User: The target is the H/ACA RNA-protein complex protein Gar1 from a Nitrososphaeria archaeon.

Target sequence: MHLTRVLKTISWTIFKNTKTILFYVAPKITVSRIGILWRIVNNNLVIKCEKVPKLGEIVYDMKLKEVGIVRNVFGPVSQPFIEVKPNTNVQYSLGEVFYIVERAGR

Starting nanobody, numbered sequentially like the target: QVQLVESGGGLVQAGGSLRLSCAASGSIDFHSDGGWYRQAPGKQRELVAAILLTEIFAYADSVKGRFTLSRDNAKNTVYLQMNSLKPEDTAVYYCNVYGLGDYWGQGTQVTVSS

Folding the sequences together gives this model.
Amino acid sequence: MHLTRVLKTISWTIFKNTKTILFYVAPKITVSRIGILWRIVNNNLVIKCEKVPKLGEIVYDMKLKEVGIVRNVFGPVSQPFIEVKPNTNVQYSLGEVFYIVERAGR
Amino acid sequence: QVQLVESGGGLVQAGGSLRLSCAASGSIDFHSDGGWYRQAPGKQRELVAAILLTEIFAYADSVKGRFTLSRDNAKNTVYLQMNSLKPEDTAVYYCNVYGLGDYWGQGTQVTVSS
């Protein structure tokens, strides 16, 4: 699933109170780098994190294609890691940068 | 076949501005998703900014508030306005259109001196 389906839902919800003749132009979206693909273990991605996402959060590649969902968070506080089970037909390579979508108003 | 040409890079002092252009030849559909990426020497290519659903602009947190996407459909061109440039923004900048796979042109060099 591409990020666009999530953004359609968010855009519609945010702009519902205007009754203008124009469709609402969605606000700017912030995409946060979380870290790099460090290892692949049993077909799961282990990401060395600079920013720690929550369990169940959607992880995106640099083209904002959904890669998978955070299944595990582990490692020392000074160097956290996450495990992501990749969706089918997702391409990835070691060292690739991964992202999450920041929620509006944070 | 399909060509994307980046231009507008250069050397600029910190705090300065540049505008990058991505011109597409042929029948590239900018109604599809696309964006700007950058790669500094020895670092991974990373997302800078993207256009989604033709109208939704997504920005990396490191450039939010400083960089602005725009486009001119009549010229089949997408722009990246870069303000308040920092030395950390030094990189080769690339544009890409989703659906073209791993096509990456030569890019345009941006160098920000302190």

Reply: All structures and effects on binding described here come from computed models of the complex, not from measurements.

User: What does mutating the nanobody's Ala58 to Ser do?

Reply: Predicted affinity decreases. Ala58, in CDR2, rests against the target's Ile29, and with serine the complex cannot be modelled reliably. A polar hydroxyl probably suits this hydrophobic contact less than a methyl group does.

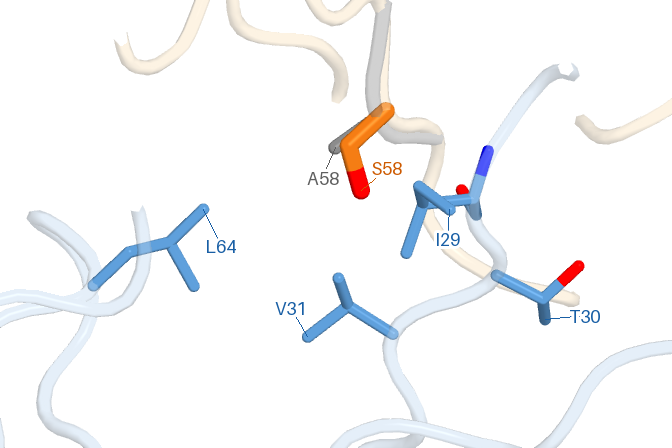
Ala58 to Ser near Ile29, Val31 and Leu64, with the old side chain gray, the new one orange and target residues blue. In every panel, a dashed line is a polar contact in that particular model; only those that persist from model to model count as bonds in the text.

User: And its neighbor, Tyr59 to Asn?

Reply: This candidate ranks lower. The backbone of Tyr59 hydrogen-bonds to that of the target's Ile29 and Val31, pairing CDR2 with a target strand. Asparagine yields no dependable binding mode, perhaps because it favors strand geometry less.

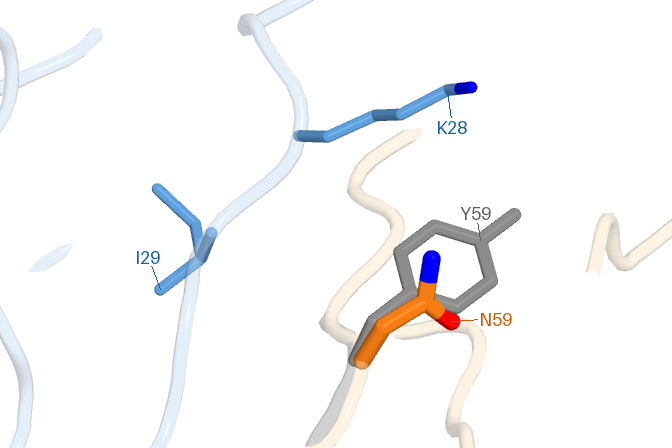
Tyr59 to Asn, beside the target's Lys28 and Ile29.

User: What about Asp29 to Pro, in CDR1?

Reply: It is expected to enhance affinity, and becomes the incumbent. Neither residue keeps steady contact with Gar1, and the nanobody's Gly101 even loses a backbone hydrogen bond to the target's Lys63. Proline may stiffen the loop, but the contacts do not explain the gain.

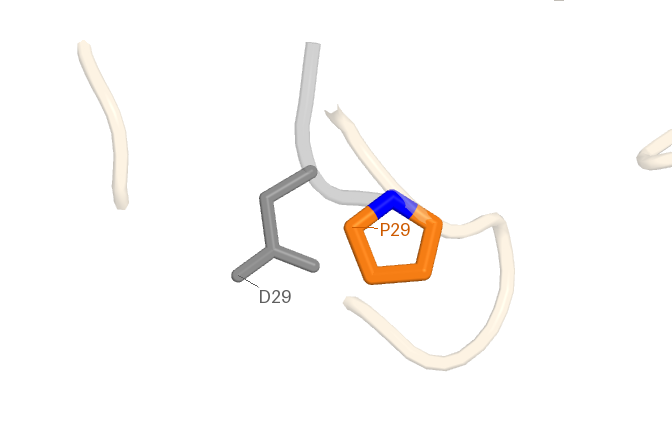
Asp29 to Pro, with no target residue close enough to draw.

User: Suppose we combine Leu52 to Gly, Ile56 to Leu, Tyr98 to Gly and Asp102 to Glu?

Reply: Predicted affinity decreases sharply. In the incumbent, Leu52 touches the target's Thr4 and Leu64, and Ile56 its Leu7, Pro27 and Ile29. In CDR3, Tyr98 lies against the target's Lys63, with which Asp102 forms a salt bridge. The candidate has no reliable placement. The glycines remove packing surface, though no single mutation can be blamed.

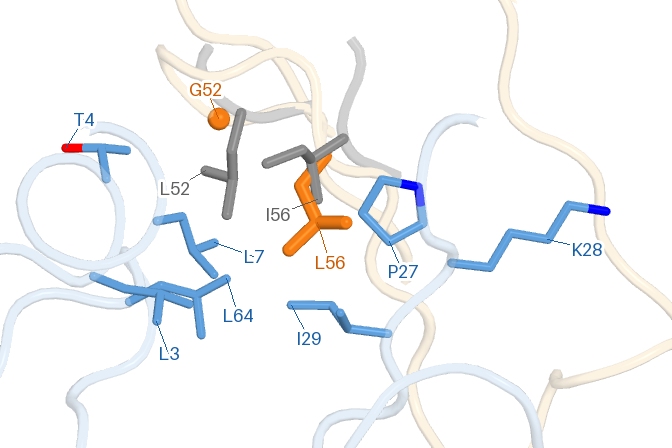
Ile56 to Leu and Leu52 to Gly, near the target's Thr4, Leu7, Ile29 and Leu64.

User: How does Phe57 to Glu fare?

Reply: It is predicted to boost binding and is carried forward. Phe57, in CDR2, offers only backbone hydrogen bonding to the target's Ile29. Glutamate extends that pairing to Pro27, lies along Lys28 and forms a salt bridge with it. A long, acidic side chain seems to complement the lysine in both shape and charge.

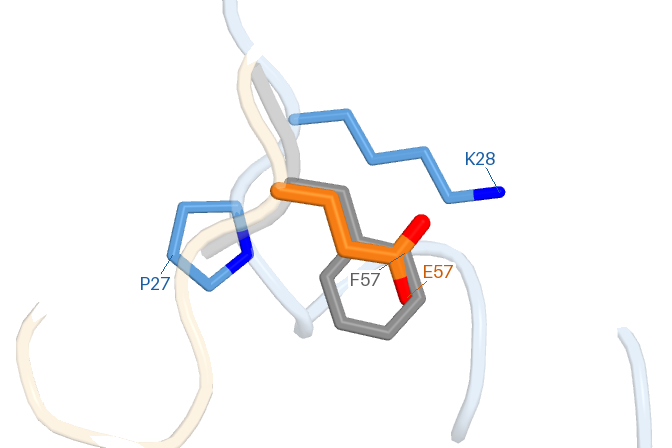
Phe57 to Glu, beside the target's Pro27 and Lys28.

User: What happens with Glu55 to Gly?

Reply: It ranks lower than the incumbent. Glu55, also in CDR2, only grazes the target's Pro27, and glycine just brushes Ala26. Such faint contacts leave the drop unexplained.

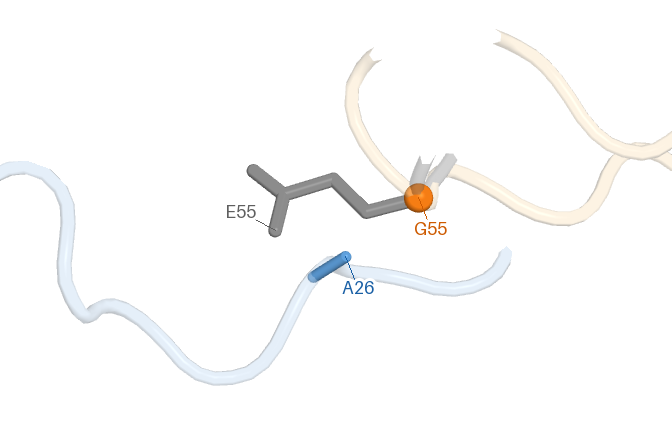
Glu55 to Gly, near the target's Ala26.

User: And Tyr59 to Phe?

Reply: Predicted affinity is essentially unchanged, so the incumbent stays. Phenylalanine preserves the backbone pairing with the target's Ile29 and Val31, suggesting that the hydroxyl is dispensable. A like-charge approach between the nanobody's Asp61 and the target's Glu102 disappears without evident benefit.

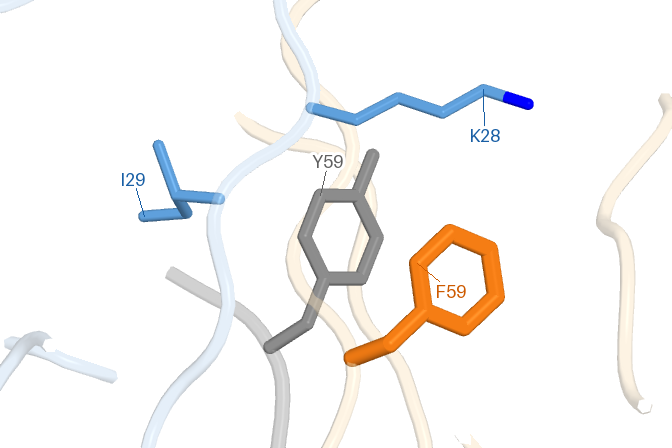
Tyr59 to Phe, beside the target's Lys28 and Ile29.

User: What about Ala58 to Gly?

Reply: It is expected to reduce affinity greatly. The methyl group against the target's Ile29 is gone, and no trustworthy binding mode emerges. Together with the serine result, this suggests that the position needs a nonpolar contact; glycine may also loosen the strand.

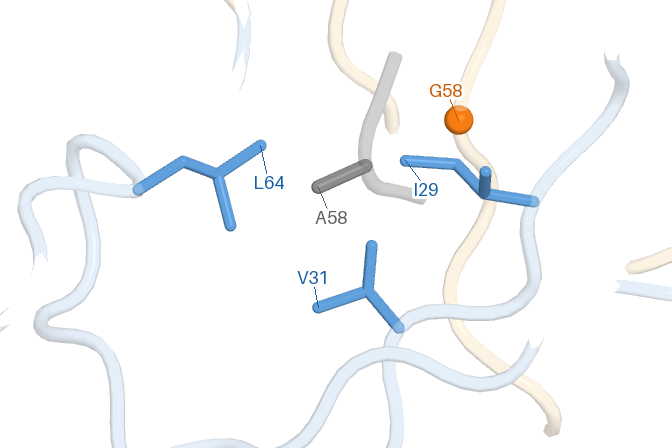
Ala58 to Gly, near the target's Ile29, Val31 and Leu64.

User: How does Tyr59 to Lys compare?

Reply: It ranks far lower. Backbone bonding to the target's Ile29 and Val31 survives, but the nanobody shifts and its Glu57 no longer lies against the target's Lys28. An aromatic ring may support this strand better, and a positive charge may be unwelcome beside a basic patch.

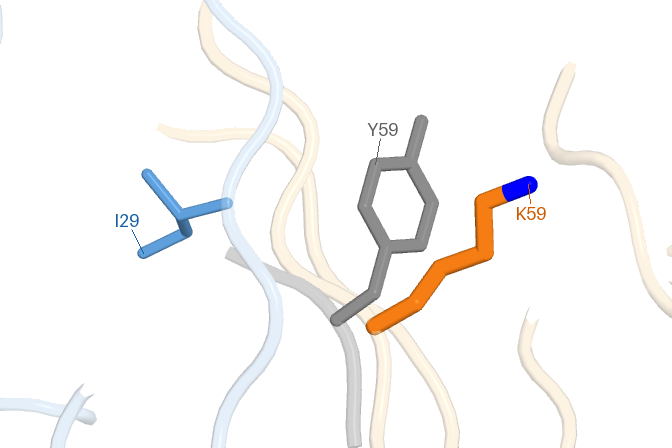
Tyr59 to Lys, near the target's Ile29.

User: Take Leu52 to Pro, Glu57 to Tyr, Tyr59 to Phe and Tyr98 to Ile together. What follows?

Reply: The set is predicted to diminish binding severely, and its placement is uncertain. It alters the residues that meet the target's Leu64, Lys63 and the Pro27 to Val31 stretch, and removes the acid facing Lys28. Phe59 is neutral alone, so suspicion falls on the others, without singling one out.

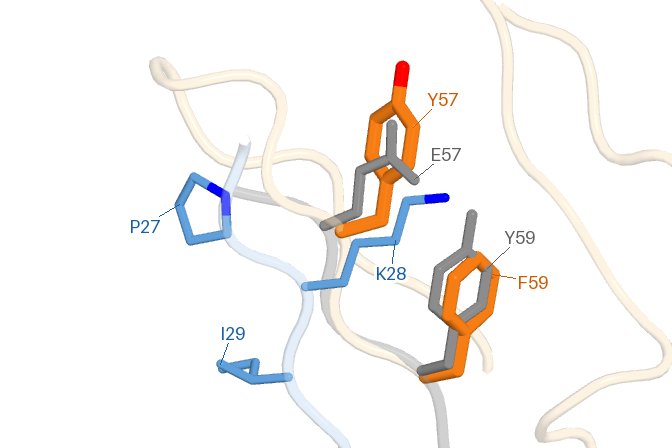
Glu57 to Tyr and Tyr59 to Phe, beside the target's Pro27, Lys28 and Ile29.

User: What does Gly99 to Asp do in CDR3?

Reply: Predicted affinity increases, making this the incumbent. Neither residue touches Gar1 consistently, so the contacts give no reason. Aspartate might restrain the loop or be drawn toward the target's positive charges.

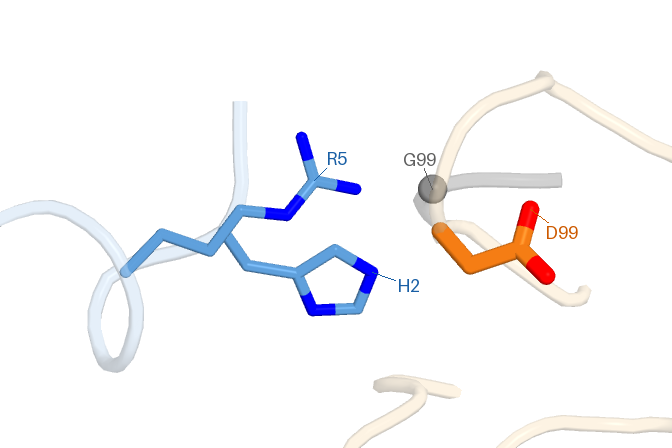
Gly99 to Asp, with the target's His2 and Arg5.

User: And Asn96 to Gln, Tyr98 to Trp, Leu100 to Gln and Asp102 to Leu, all in CDR3?

Reply: This candidate ranks much lower. In the incumbent, Asn96 skims the target's Lys63, Tyr98 now rests on its His2, Leu100 has no lasting contact, and Asp102 pairs with Lys63. The mutant finds no convincing position. Losing that salt bridge is one plausible cause, but the mutations cannot be separated.

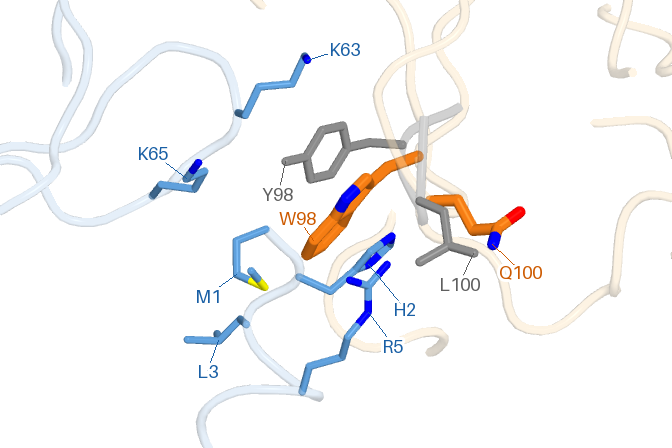
Tyr98 to Trp and Leu100 to Gln, near the target's His2, Arg5, Lys63 and Lys65.

User: What about Leu52 to Val, Leu53 to Glu, Ala58 to Trp and Asp102 to Pro?

Reply: They are expected to reduce affinity substantially. The original residues contact the target's Leu64, Thr4, Ile29 and Lys63, respectively, and the new complex cannot be modelled with confidence. Tryptophan may crowd the space alanine fills, and proline cannot form a salt bridge, though neither effect is isolated.

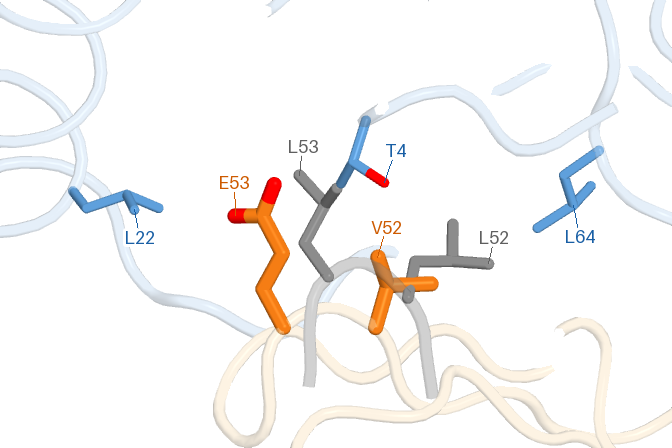
Leu53 to Glu and Leu52 to Val, near the target's Thr4, Leu22 and Leu64.

User: How about Gly34 to Val, Glu55 to Gly, Tyr98 to Asp and Gly101 to Asn?

Reply: The combination is predicted to boost binding and takes over as the incumbent. Position 98 trades its contact with the target's His2 for a salt bridge to Lys63. The nanobody's Asp33 gains a salt bridge to the target's Lys65, and its Tyr37 now presses on Lys63.

Positions 34, in CDR1, and 101 stay without steady contacts. Gly55, unfavorable alone on an earlier incumbent, only brushes the target's Ala26 and Pro27. Better charge pairing is a reasonable explanation, but the credit belongs to the group.

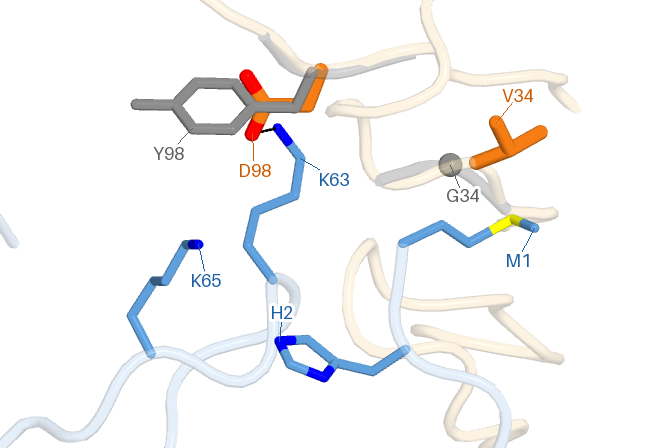
Tyr98 to Asp and Gly34 to Val, near the target's His2, Lys63 and Lys65.

User: What does Glu57 to Thr do?

Reply: Predicted affinity decreases steeply. Glu57 pairs with the backbone of the target's Pro27 and Ile29 and lies along Lys28, whereas threonine holds no steady contact. The nanobody moves, separating its Tyr37, Leu52 and Ile56 from the target's Lys63, Leu64 and Ile29, respectively. Threonine may be too short to reach along the lysine, and it lacks the opposite charge.

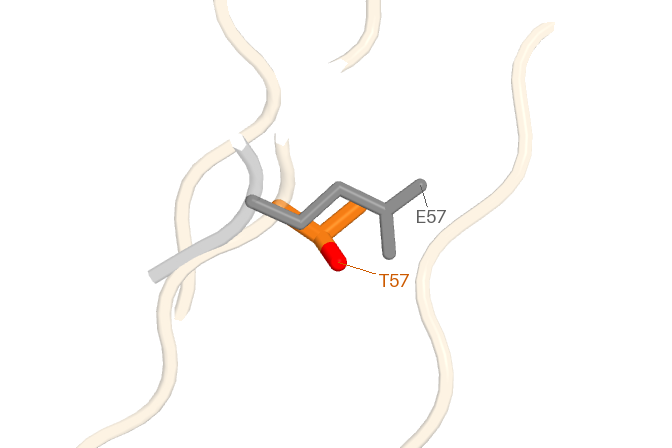
Glu57 to Thr, with no target residue near enough to show.

User: And Tyr59 to Pro?

Reply: It ranks far below the incumbent. Backbone bonding to the target's Val31 remains, but that to Ile29 is lost, as fits a residue with no amide hydrogen to donate. The nanobody shifts, and its Asp33, Leu52 and Glu57 lose hold of the target's Lys65, Leu64 and Pro27, respectively.

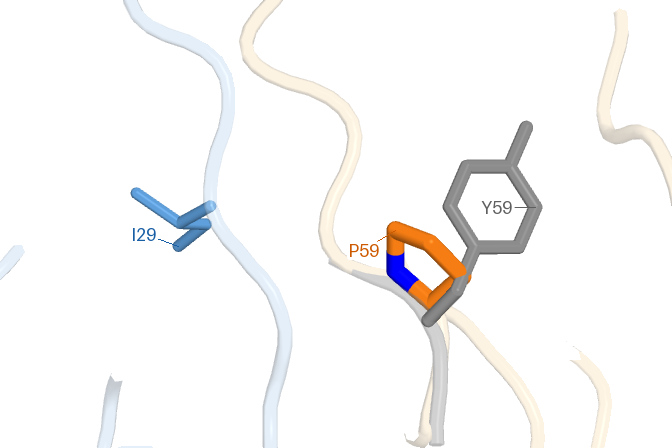
Tyr59 to Pro, near the target's Ile29.

User: Which design is best overall?

Reply: The incumbent, carrying Asp29 to Pro, Gly34 to Val, Glu55 to Gly, Phe57 to Glu, Tyr98 to Asp, Gly99 to Asp and Gly101 to Asn. It ranks far higher than the starting nanobody, with a confidently predicted interface.

Its sequence: QVQLVESGGGLVQAGGSLRLSCAASGSIPFHSDVGWYRQAPGKQRELVAAILLTGIEAYADSVKGRFTLSRDNAKNTVYLQMNSLKPEDTAVYYCNVDDLNDYWGQGTQVTVSS

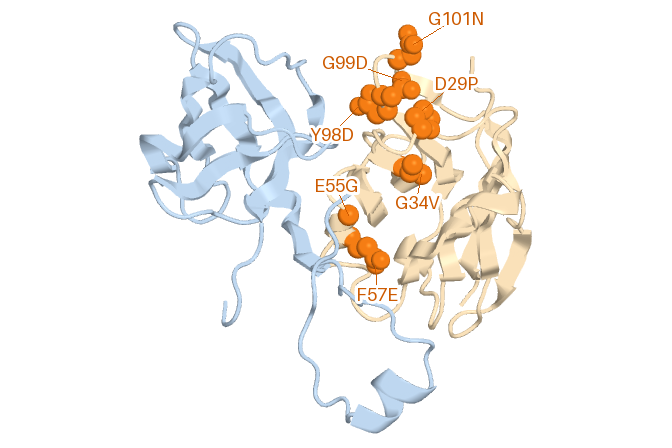
The final complex, with Gar1 pale blue, the nanobody pale orange and side chains that differ from the start as orange spheres.

User: So what does this target want from a binder?

Reply: The predictions favor backbone pairing with Gar1's Pro27 to Val31 stretch, through nanobody positions 57, 59 and 61. They prefer glutamate at 57 beside the target's Lys28, a small nonpolar alanine at 58 against its Ile29, and an aromatic ring at 59.

Around this, the best model places acids against basic target residues: Asp98 and Asp102 at Lys63, Asp33 at Lys65, and Glu46 at Arg33. Hydrophobic side chains supply the packing, with Ile56 on the target's Pro27 and Ile29, Leu47 and Leu52 on its Leu64, and Tyr37 and Trp104 on its Met62 and Lys63. None of these is tested by a single mutation, so their individual importance is less certain.

The predictions disfavor threonine at 57, serine or glycine at 58, and asparagine, lysine or proline at 59, as well as the combinations that replace Leu52 or Asp102 along with other contacting residues.